The surface covered by this binder ran from the end of a helix, through a loop and across two short strands, to a second loop bearing a glutamate and a lysine. It belonged to a helix-turn-helix (HTH) domain-containing protein from Flavobacteriales, and the binder was an antibody Fv with a heavy and a light chain. All structures and binding outcomes here were predicted from modeled complexes, not measured.

Target sequence: MRIRTIQKLIDLITQENTGNAKKISVLLGISERMVYKYLQILKQDFNAPVVFCRKKNSYVYTEKGNLNLYWQKK

Starting design: VH: QVQLVESGGGLVKPGGSLRLSCAASGFTFSSTYMSWVRQAPGKGLEWVGRIESKSKSYTTDYAAPVKGRFTFSRDDSKNTLYLQMSSLKTEDTALYYCTTRLVDPTDDEGLTYYWGQGTLVTVSS VL: DIQMTQSPSSLSASVGDRVTITCRASQSISSYLNWYQQKPGKAPKFLIYAADLLKGGVPSRFRGSGSGTDFTLTISSLQPEDFATYYCQQKYSSVWTFGQGTKVEIK

Predicted starting complex, target first:
Amino acid sequence: MRIRTIQKLIDLITQENTGNAKKISVLLGISERMVYKYLQILKQDFNAPVVFCRKKNSYVYTEKGNLNLYWQKK
Amino acid sequence: QVQLVESGGGLVKPGGSLRLSCAASGFTFSSTYMSWVRQAPGKGLEWVGRIESKSKSYTTDYAAPVKGRFTFSRDDSKNTLYLQMSSLKTEDTALYYCTTRLVDPTDDEGLTYYWGQGTLVTVSS
Amino acid sequence: DIQMTQSPSSLSASVGDRVTITCRASQSISSYLNWYQQKPGKAPKFLIYAADLLKGGVPSRFRGSGSGTDFTLTISSLQPEDFATYYCQQKYSSVWTFGQGTKVEIK
């Protein structure tokens, strides 16, 4: 798992600009299987409320939240 | 099968204390936040607060009317959520639900909310 | 805290009617809004997330719309099983407030 790649996915979901898994695969240069694996990590390990929105053709969050993979001052 | 079972409700005098429990099963308890929601008899739903999972350091947020009087905790080894109530007031009388949100990691549309049956707390002199 | 105000507080309607319930937030909540249905003596049932996304298994006669501060739940053809109280809830702030509820009574 590459940290920069999953961060790019997190950012695309926040922007509501992912496309489906096939488009994400092309955008990130990873297999569709790896796309689903990253989505599973977000859901299971980070408890992120991620769903696919057919209307927006994007994965979206359903609750306002913040997911950061780096040190952040409070 | 996902199940949330609240217990510990009862009658208590104003100023008293009570501890509620929520036993969870059928999902990975340690990976999700838990929430309490209450409903006074004949009234609407009122969000009480939330406790995050270990990955978010078990941080808590409380609704203003209960802040400073209610404390959430959880024991991930026992799949149990706790609500410690103190300085109870008559307006705390309600049915207390525990709730959670689960996301099926293999289903793009598999997000849902689960609720227990509730446990009744009555604060009366 | 974000206040959620539902309108009307109650309504009566006949089977087959279109029913519209509104929910107004005291500040923008983007589209972070859930809708729930509650029947007497039961825990709430989840219907809609993100303002307009229907939970699987919920009948297509239910539709959510809106963003920002103004949101609507519409039941296009009311059925006897839709007699219930409906609640909105915002998922935008750290305090996830509910609306006060709208009771739908079937004549």

Residues are numbered sequentially along each chain, not by an antibody scheme. Those labeled heavy or light belong to the binder, and all others to the target.

In the starting model, target Glu63 formed salt bridges with heavy Arg101 and light Lys91, took hydrogen bonds from heavy Tyr33 and heavy Tyr113, and lay against light Tyr32 and light Trp96. The third heavy-chain binding loop, CDR-H3, stretched across Pro49, Val51 and Phe52 and reached the helix at Gln40 and Lys43.

## Variant 1: heavy P105N

Predicted affinity decreased with heavy P105N, in CDR-H3. The proline had rested against Gln40 and Lys43 of the target helix. The variant could not be placed reliably, so any cost from lost packing or a more flexible loop remained an inference.

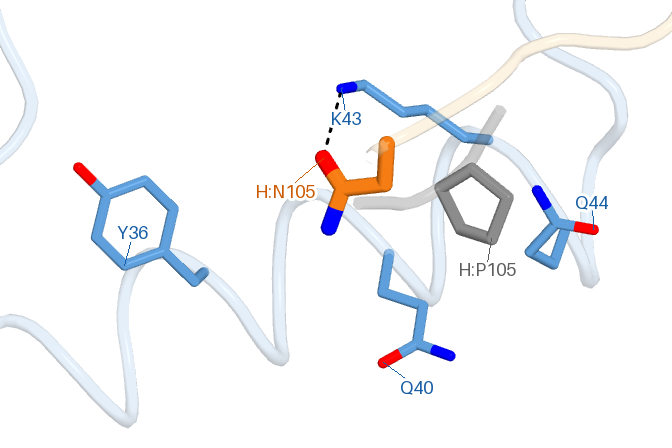
Heavy P105N is shown near target Tyr36, Gln40, Lys43 and Gln44, with the old side chain gray, the new one orange and target residues blue. Here and below, any dashes link polar atoms that lie close in one sampled model; the discussion ignores those that don't recur across predictions.

## Variant 2: heavy R101S

Heavy R101S, also in CDR-H3, was predicted to diminish binding greatly. The arginine had linked both target loops, hydrogen bonding to Asn47, lying against Pro49 and pairing with Glu63. No dependable pose emerged, but serine has neither the reach nor the charge to do the same.

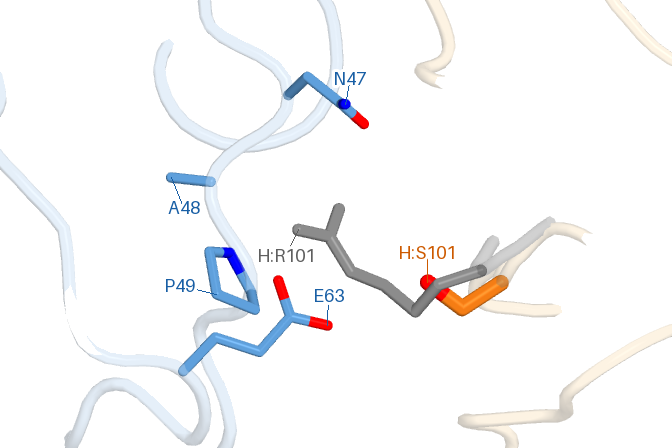
Heavy R101S is overlaid on the earlier pose, beside target Asn47, Ala48, Pro49 and Glu63.

## Variant 3: light K91E

With light K91E, in CDR-L3, predicted binding was much weaker. The lysine had made a salt bridge to Glu63 and a main-chain hydrogen bond with Lys64. The new arrangement was uncertain, although a second carboxylate beside Glu63 would be expected to repel it.

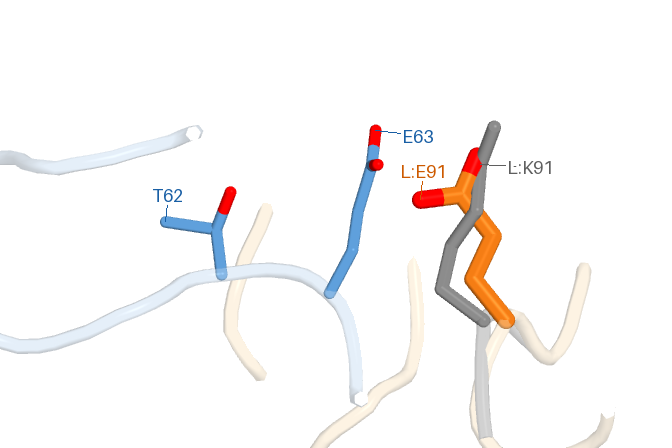
Light K91E is overlaid on the earlier pose, beside target Thr62 and Glu63.

## Variant 4: light Y32D

The CDR-L1 edit light Y32D sharply decreased predicted affinity. The tyrosine had covered the target from Tyr61 to Lys64. Aspartate gave no reliable pose, and it probably both removed that broad contact and brought negative charge toward Glu63. The starting design remained the best design so far.

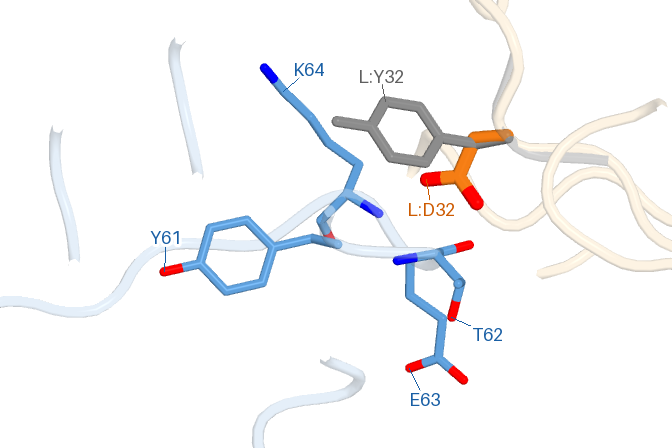
Light Y32D is overlaid on the earlier pose, along target Tyr61, Thr62, Glu63 and Lys64.

## Variant 5: heavy E109R

Predicted affinity increased with heavy E109R, in CDR-H3, and the edit was carried forward. The glutamate had formed a salt bridge with Arg54, whereas the arginine only grazed Val51 and Phe52. These contacts did not explain the gain, but the salt bridge was evidently dispensable.

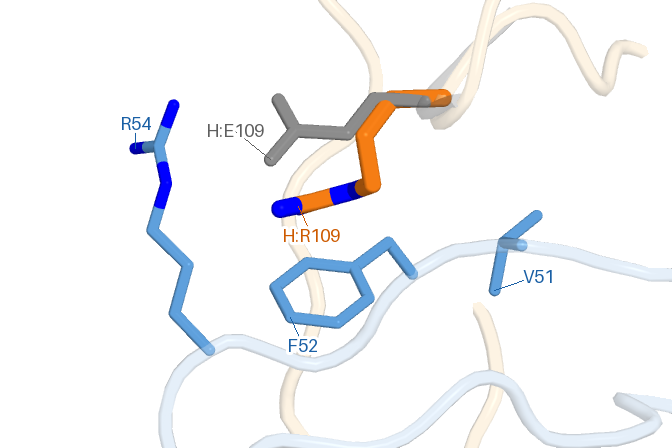
Heavy E109R is shown with target Val51, Phe52 and Arg54.

## Variant 6: heavy S55R and heavy D107Y

Together, heavy S55R in CDR-H2 and heavy D107Y in CDR-H3 left predicted binding about the same, and neither was kept. Where the serine had made no lasting contact, arginine lay against Asp45 and Phe46 and hydrogen bonded to the Asp45 backbone. The tyrosine lost the aspartate's main-chain bond to Lys43, though heavy Asp104 gained one. Among other shifts, heavy Asp108 lost its backbone bond with Phe52. Gains and losses may have canceled, but neither edit was tested alone.

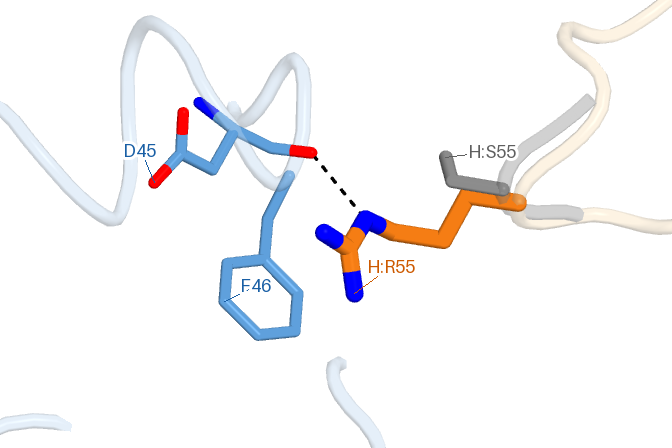
Heavy S55R is shown with target Asp45 and Phe46.

## Variant 7: heavy R109V

Heavy R109V made predicted binding far weaker than that of the best design so far. Like the arginine, valine made only glancing contacts, now spread over Lys43, Val50, Val51, Phe52 and Tyr59. Hydrogen bonds from heavy Tyr33 to Glu63 and from heavy Arg101 to Asn47 disappeared as both binder residues formed other contacts. A β-branched side chain restricts the backbone and may have suited this loop poorly.

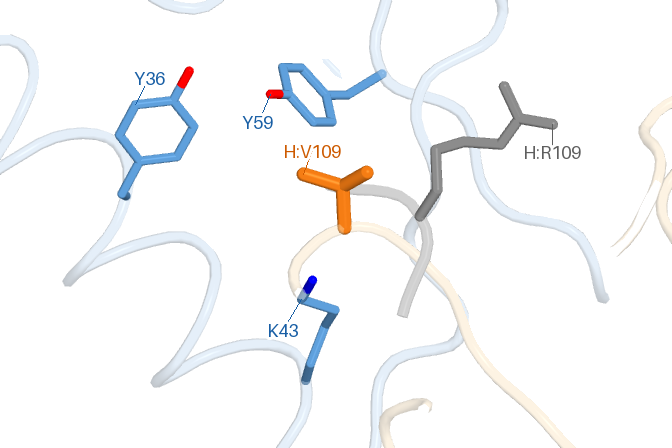
Heavy R109V is shown near target Tyr36, Lys43 and Tyr59, with the old binder overlaid on the new pose.

## Variant 8: heavy P105R

Predicted affinity was essentially unchanged by heavy P105R, so the proline stayed. It had contacted only Gln40 in the best design so far, while arginine hydrogen bonded to Gln40 and lay along both that residue and Gln44. The added contacts may only have repaid the cost of exchanging a rigid residue for a flexible one.

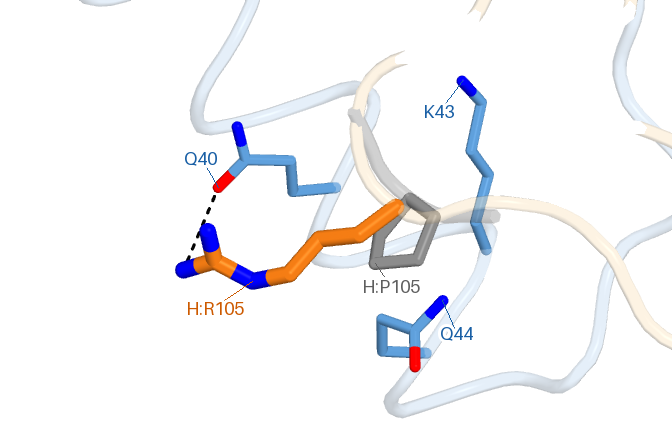
Heavy P105R is shown with target Gln40, Lys43 and Gln44.

## Variant 9: light Y32I

Light Y32I was predicted to diminish binding severely. The tyrosine had spanned Thr62, Glu63 and Lys64, but isoleucine reached only Glu63, and light Trp96 lost its contact with that glutamate. New heavy-chain contacts elsewhere did not compensate. The position appeared to need the breadth of a ring more than hydrophobicity alone.

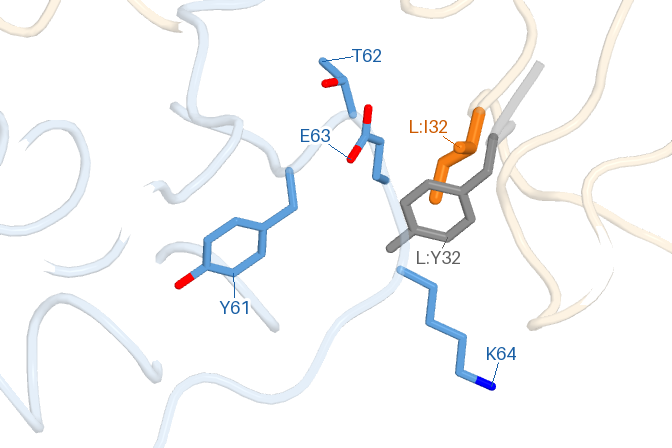
Light Y32I is shown with target Tyr61, Thr62, Glu63 and Lys64.

## Variant 10: heavy D108E

Predicted binding was weaker with heavy D108E, in CDR-H3. Glutamate reproduced the aspartate's backbone bond with Phe52, its packing against Phe52 and Tyr59, and its hydrogen bond to Tyr59. The contacts thus offered no explanation, though fitting a longer side chain into the same arrangement might have introduced strain.

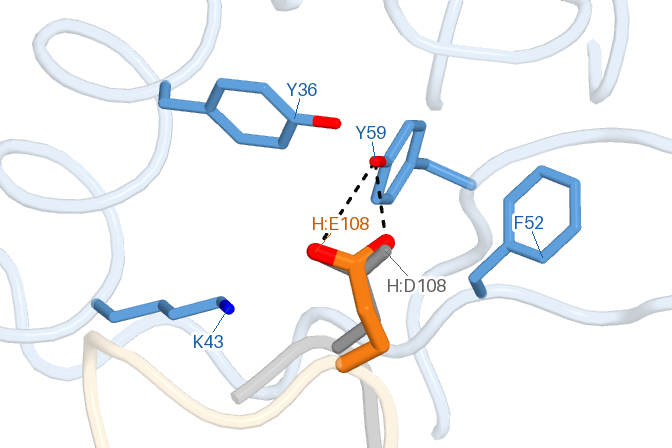
Heavy D108E is shown with target Tyr36, Lys43, Phe52 and Tyr59.

## Variant 11: heavy D108L

Heavy D108L was predicted to boost binding, and it joined heavy E109R in the best design so far. Leucine gave up the aspartate's contacts with Phe52 and Tyr59 and bonded through its backbone to Lys43, while heavy Arg109 took over the main-chain bond with Phe52. Since the leucine side chain found no steady partner, the benefit probably came from a rearranged loop. The two hydrogen bonds lost in variant 7 were lost here too, so they alone were unlikely to explain that earlier decline.

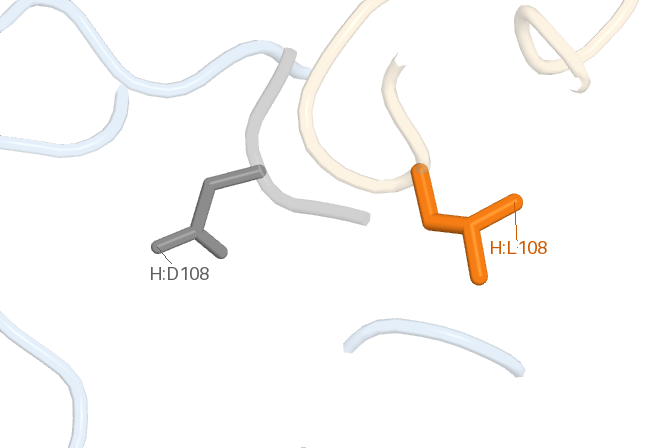
Heavy D108L is shown with the old binder overlaid on the new pose and no target residue near enough to draw.

## Variant 12: light Y32P

A large decrease in predicted affinity followed light Y32P. The variant had no trustworthy pose. Proline presumably could not replace the tyrosine's cover of Thr62, Glu63 and Lys64, and it may also have distorted CDR-L1.

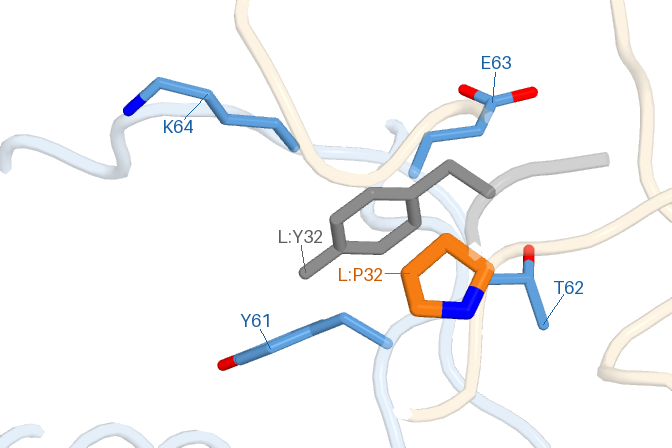
Light Y32P is shown with target Tyr61, Thr62, Glu63 and Lys64.

## Variant 13: heavy R101L and heavy V103Y

Combining heavy R101L and heavy V103Y in CDR-H3 weakened predicted binding. Leucine only brushed Pro49, Thr62 and Glu63, without the arginine's salt bridge or its bond to the Asn47 backbone. Tyrosine kept the valine's contact with Lys43 and added hydrogen bonds to the backbone of Ala48 and Val50, while heavy Arg109 lost its hold on Phe52. Removing the salt bridge was a plausible cause, but the effects of the two edits could not be separated.

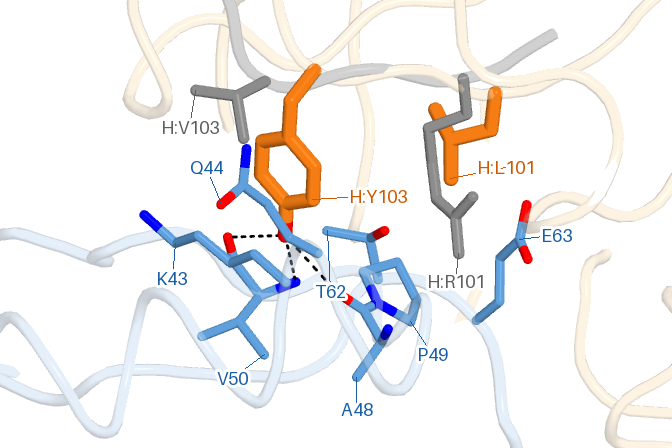
Heavy R101L and heavy V103Y are shown with target Lys43, Gln44, Ala48, Pro49, Val50, Thr62 and Glu63.

## Variant 14: heavy Y113L

With heavy Y113L, at the end of CDR-H3, predicted affinity decreased steeply. The tyrosine had hydrogen bonded to Glu63, whereas leucine made no persistent contact, and heavy Arg101 also packed less closely against the glutamate. An enclosed carboxylate needs donors in place of water, which may explain why losing one cost so much.

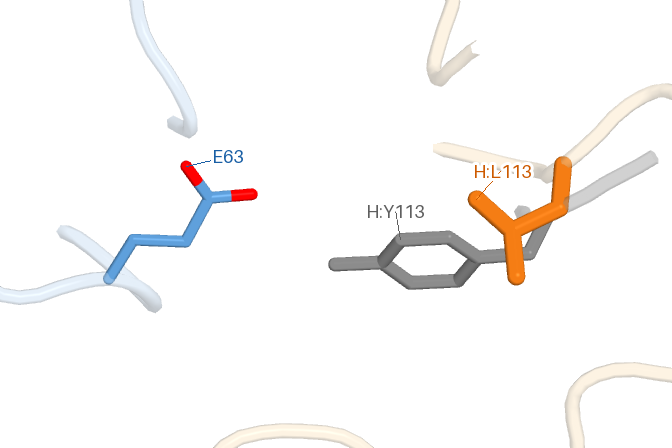
Heavy Y113L is shown with target Glu63.

## Variant 15: heavy R109I

Predicted binding became much weaker with heavy R109I. The arginine had lain against Phe52 and paired with its backbone, despite the nearby positive charge of Arg54. Isoleucine could not be modeled in a reliable pose, but the result echoed that of valine and again suggested a poor fit for β-branching.

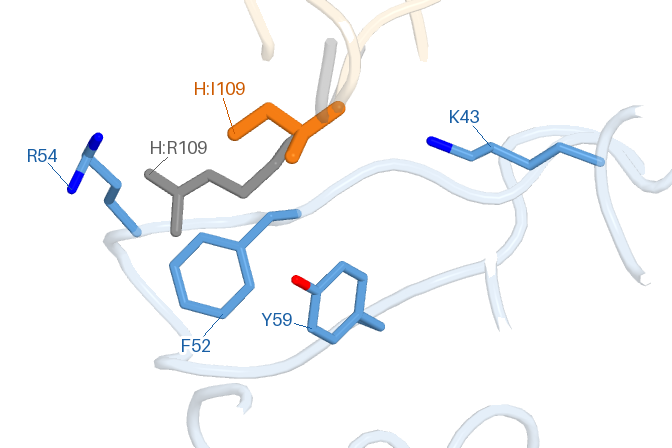
Heavy R109I is shown with target Lys43, Phe52, Arg54 and Tyr59.

## Variant 16: heavy R101N

Heavy R101N greatly decreased predicted affinity. Asparagine only skimmed Asn47, Pro49 and Glu63, all of which the arginine had engaged, and a restored hydrogen bond from heavy Tyr33 to Glu63 did not make up the difference. As with serine and leucine, the likely deficits were length and positive charge.

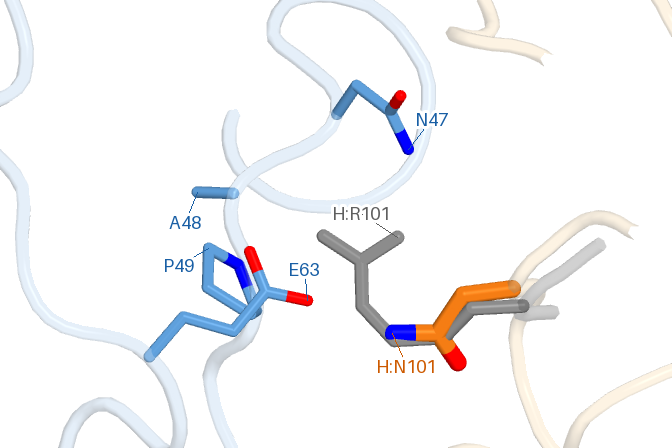
Heavy R101N is shown with target Asn47, Ala48, Pro49 and Glu63.

## Variant 17: heavy S31T and light K91L

Heavy S31T in CDR-H1 and light K91L in CDR-L3 together increased predicted affinity, and both were kept. The serine had scarcely reached Gln44 and Asn47, while threonine hydrogen bonded to the Gln44 backbone. Leucine preserved the lysine's packing against Glu63 and its main-chain bond with Lys64. The lysine's original salt bridge was already absent, so its charge may have been expendable. Heavy Tyr33 regained its hydrogen bond to Glu63, while heavy Thr32 lost one to Asn47 and heavy Arg109 released Phe52. Neither edit could be credited alone.

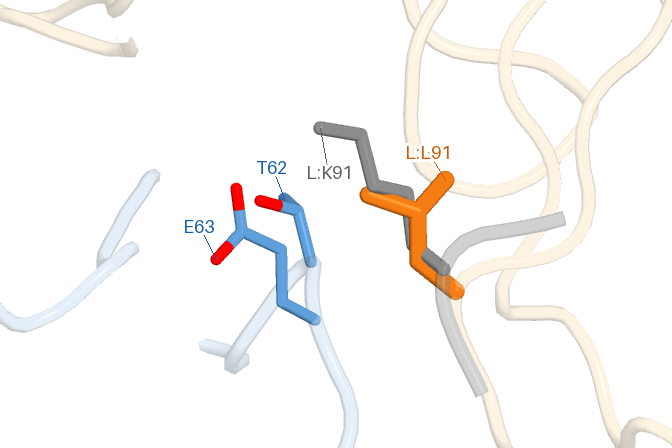
Light K91L is shown with target Thr62 and Glu63.

## The final design

Variant 17 was the best design overall, carrying heavy S31T, heavy D108L, heavy E109R and light K91L. Its predicted binding was far stronger than that of the starting design, and its interface was modeled with confidence.

Final design: VH: QVQLVESGGGLVKPGGSLRLSCAASGFTFSTTYMSWVRQAPGKGLEWVGRIESKSKSYTTDYAAPVKGRFTFSRDDSKNTLYLQMSSLKTEDTALYYCTTRLVDPTDLRGLTYYWGQGTLVTVSS VL: DIQMTQSPSSLSASVGDRVTITCRASQSISSYLNWYQQKPGKAPKFLIYAADLLKGGVPSRFRGSGSGTDFTLTISSLQPEDFATYYCQQLYSSVWTFGQGTKVEIK

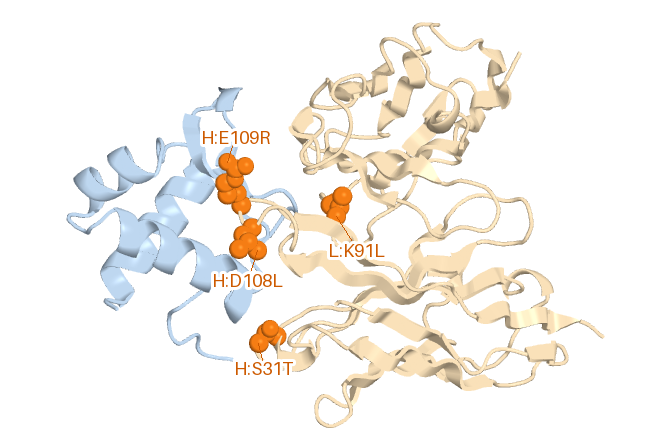
The whole final complex is shown with the target pale blue, the binder pale orange and the side chains that differ from the start as orange spheres.

## What the target asked of a binder

Above all, the predictions favored enclosing target Glu63. This called for a long, positive side chain at heavy 101 that also reached Asn47 and Pro49, a tyrosine hydrogen-bond donor at heavy 113, and a broad aromatic ring at light 32 across Thr62 to Lys64. Heavy Tyr33 and light Trp96 completed the enclosure, and heavy Leu111 and light Tyr49 covered Val51, though none of these four was varied. Light 91 accepted a nonpolar leucine, at least alongside threonine at heavy 31.

Within CDR-H3, the predictions favored leucine at heavy 108 and arginine at heavy 109 over acidic residues, perhaps through loop shape, since neither side chain held a steady target contact in the final model. At heavy 105, proline and arginine served about equally and asparagine less well.

The predictions disfavored negative charge beside Glu63, shorter neutral residues at heavy 101, nonaromatic replacements at light 32, leucine at heavy 113, and β-branched residues at heavy 109. Added contacts along the target helix did not reliably increase predicted affinity.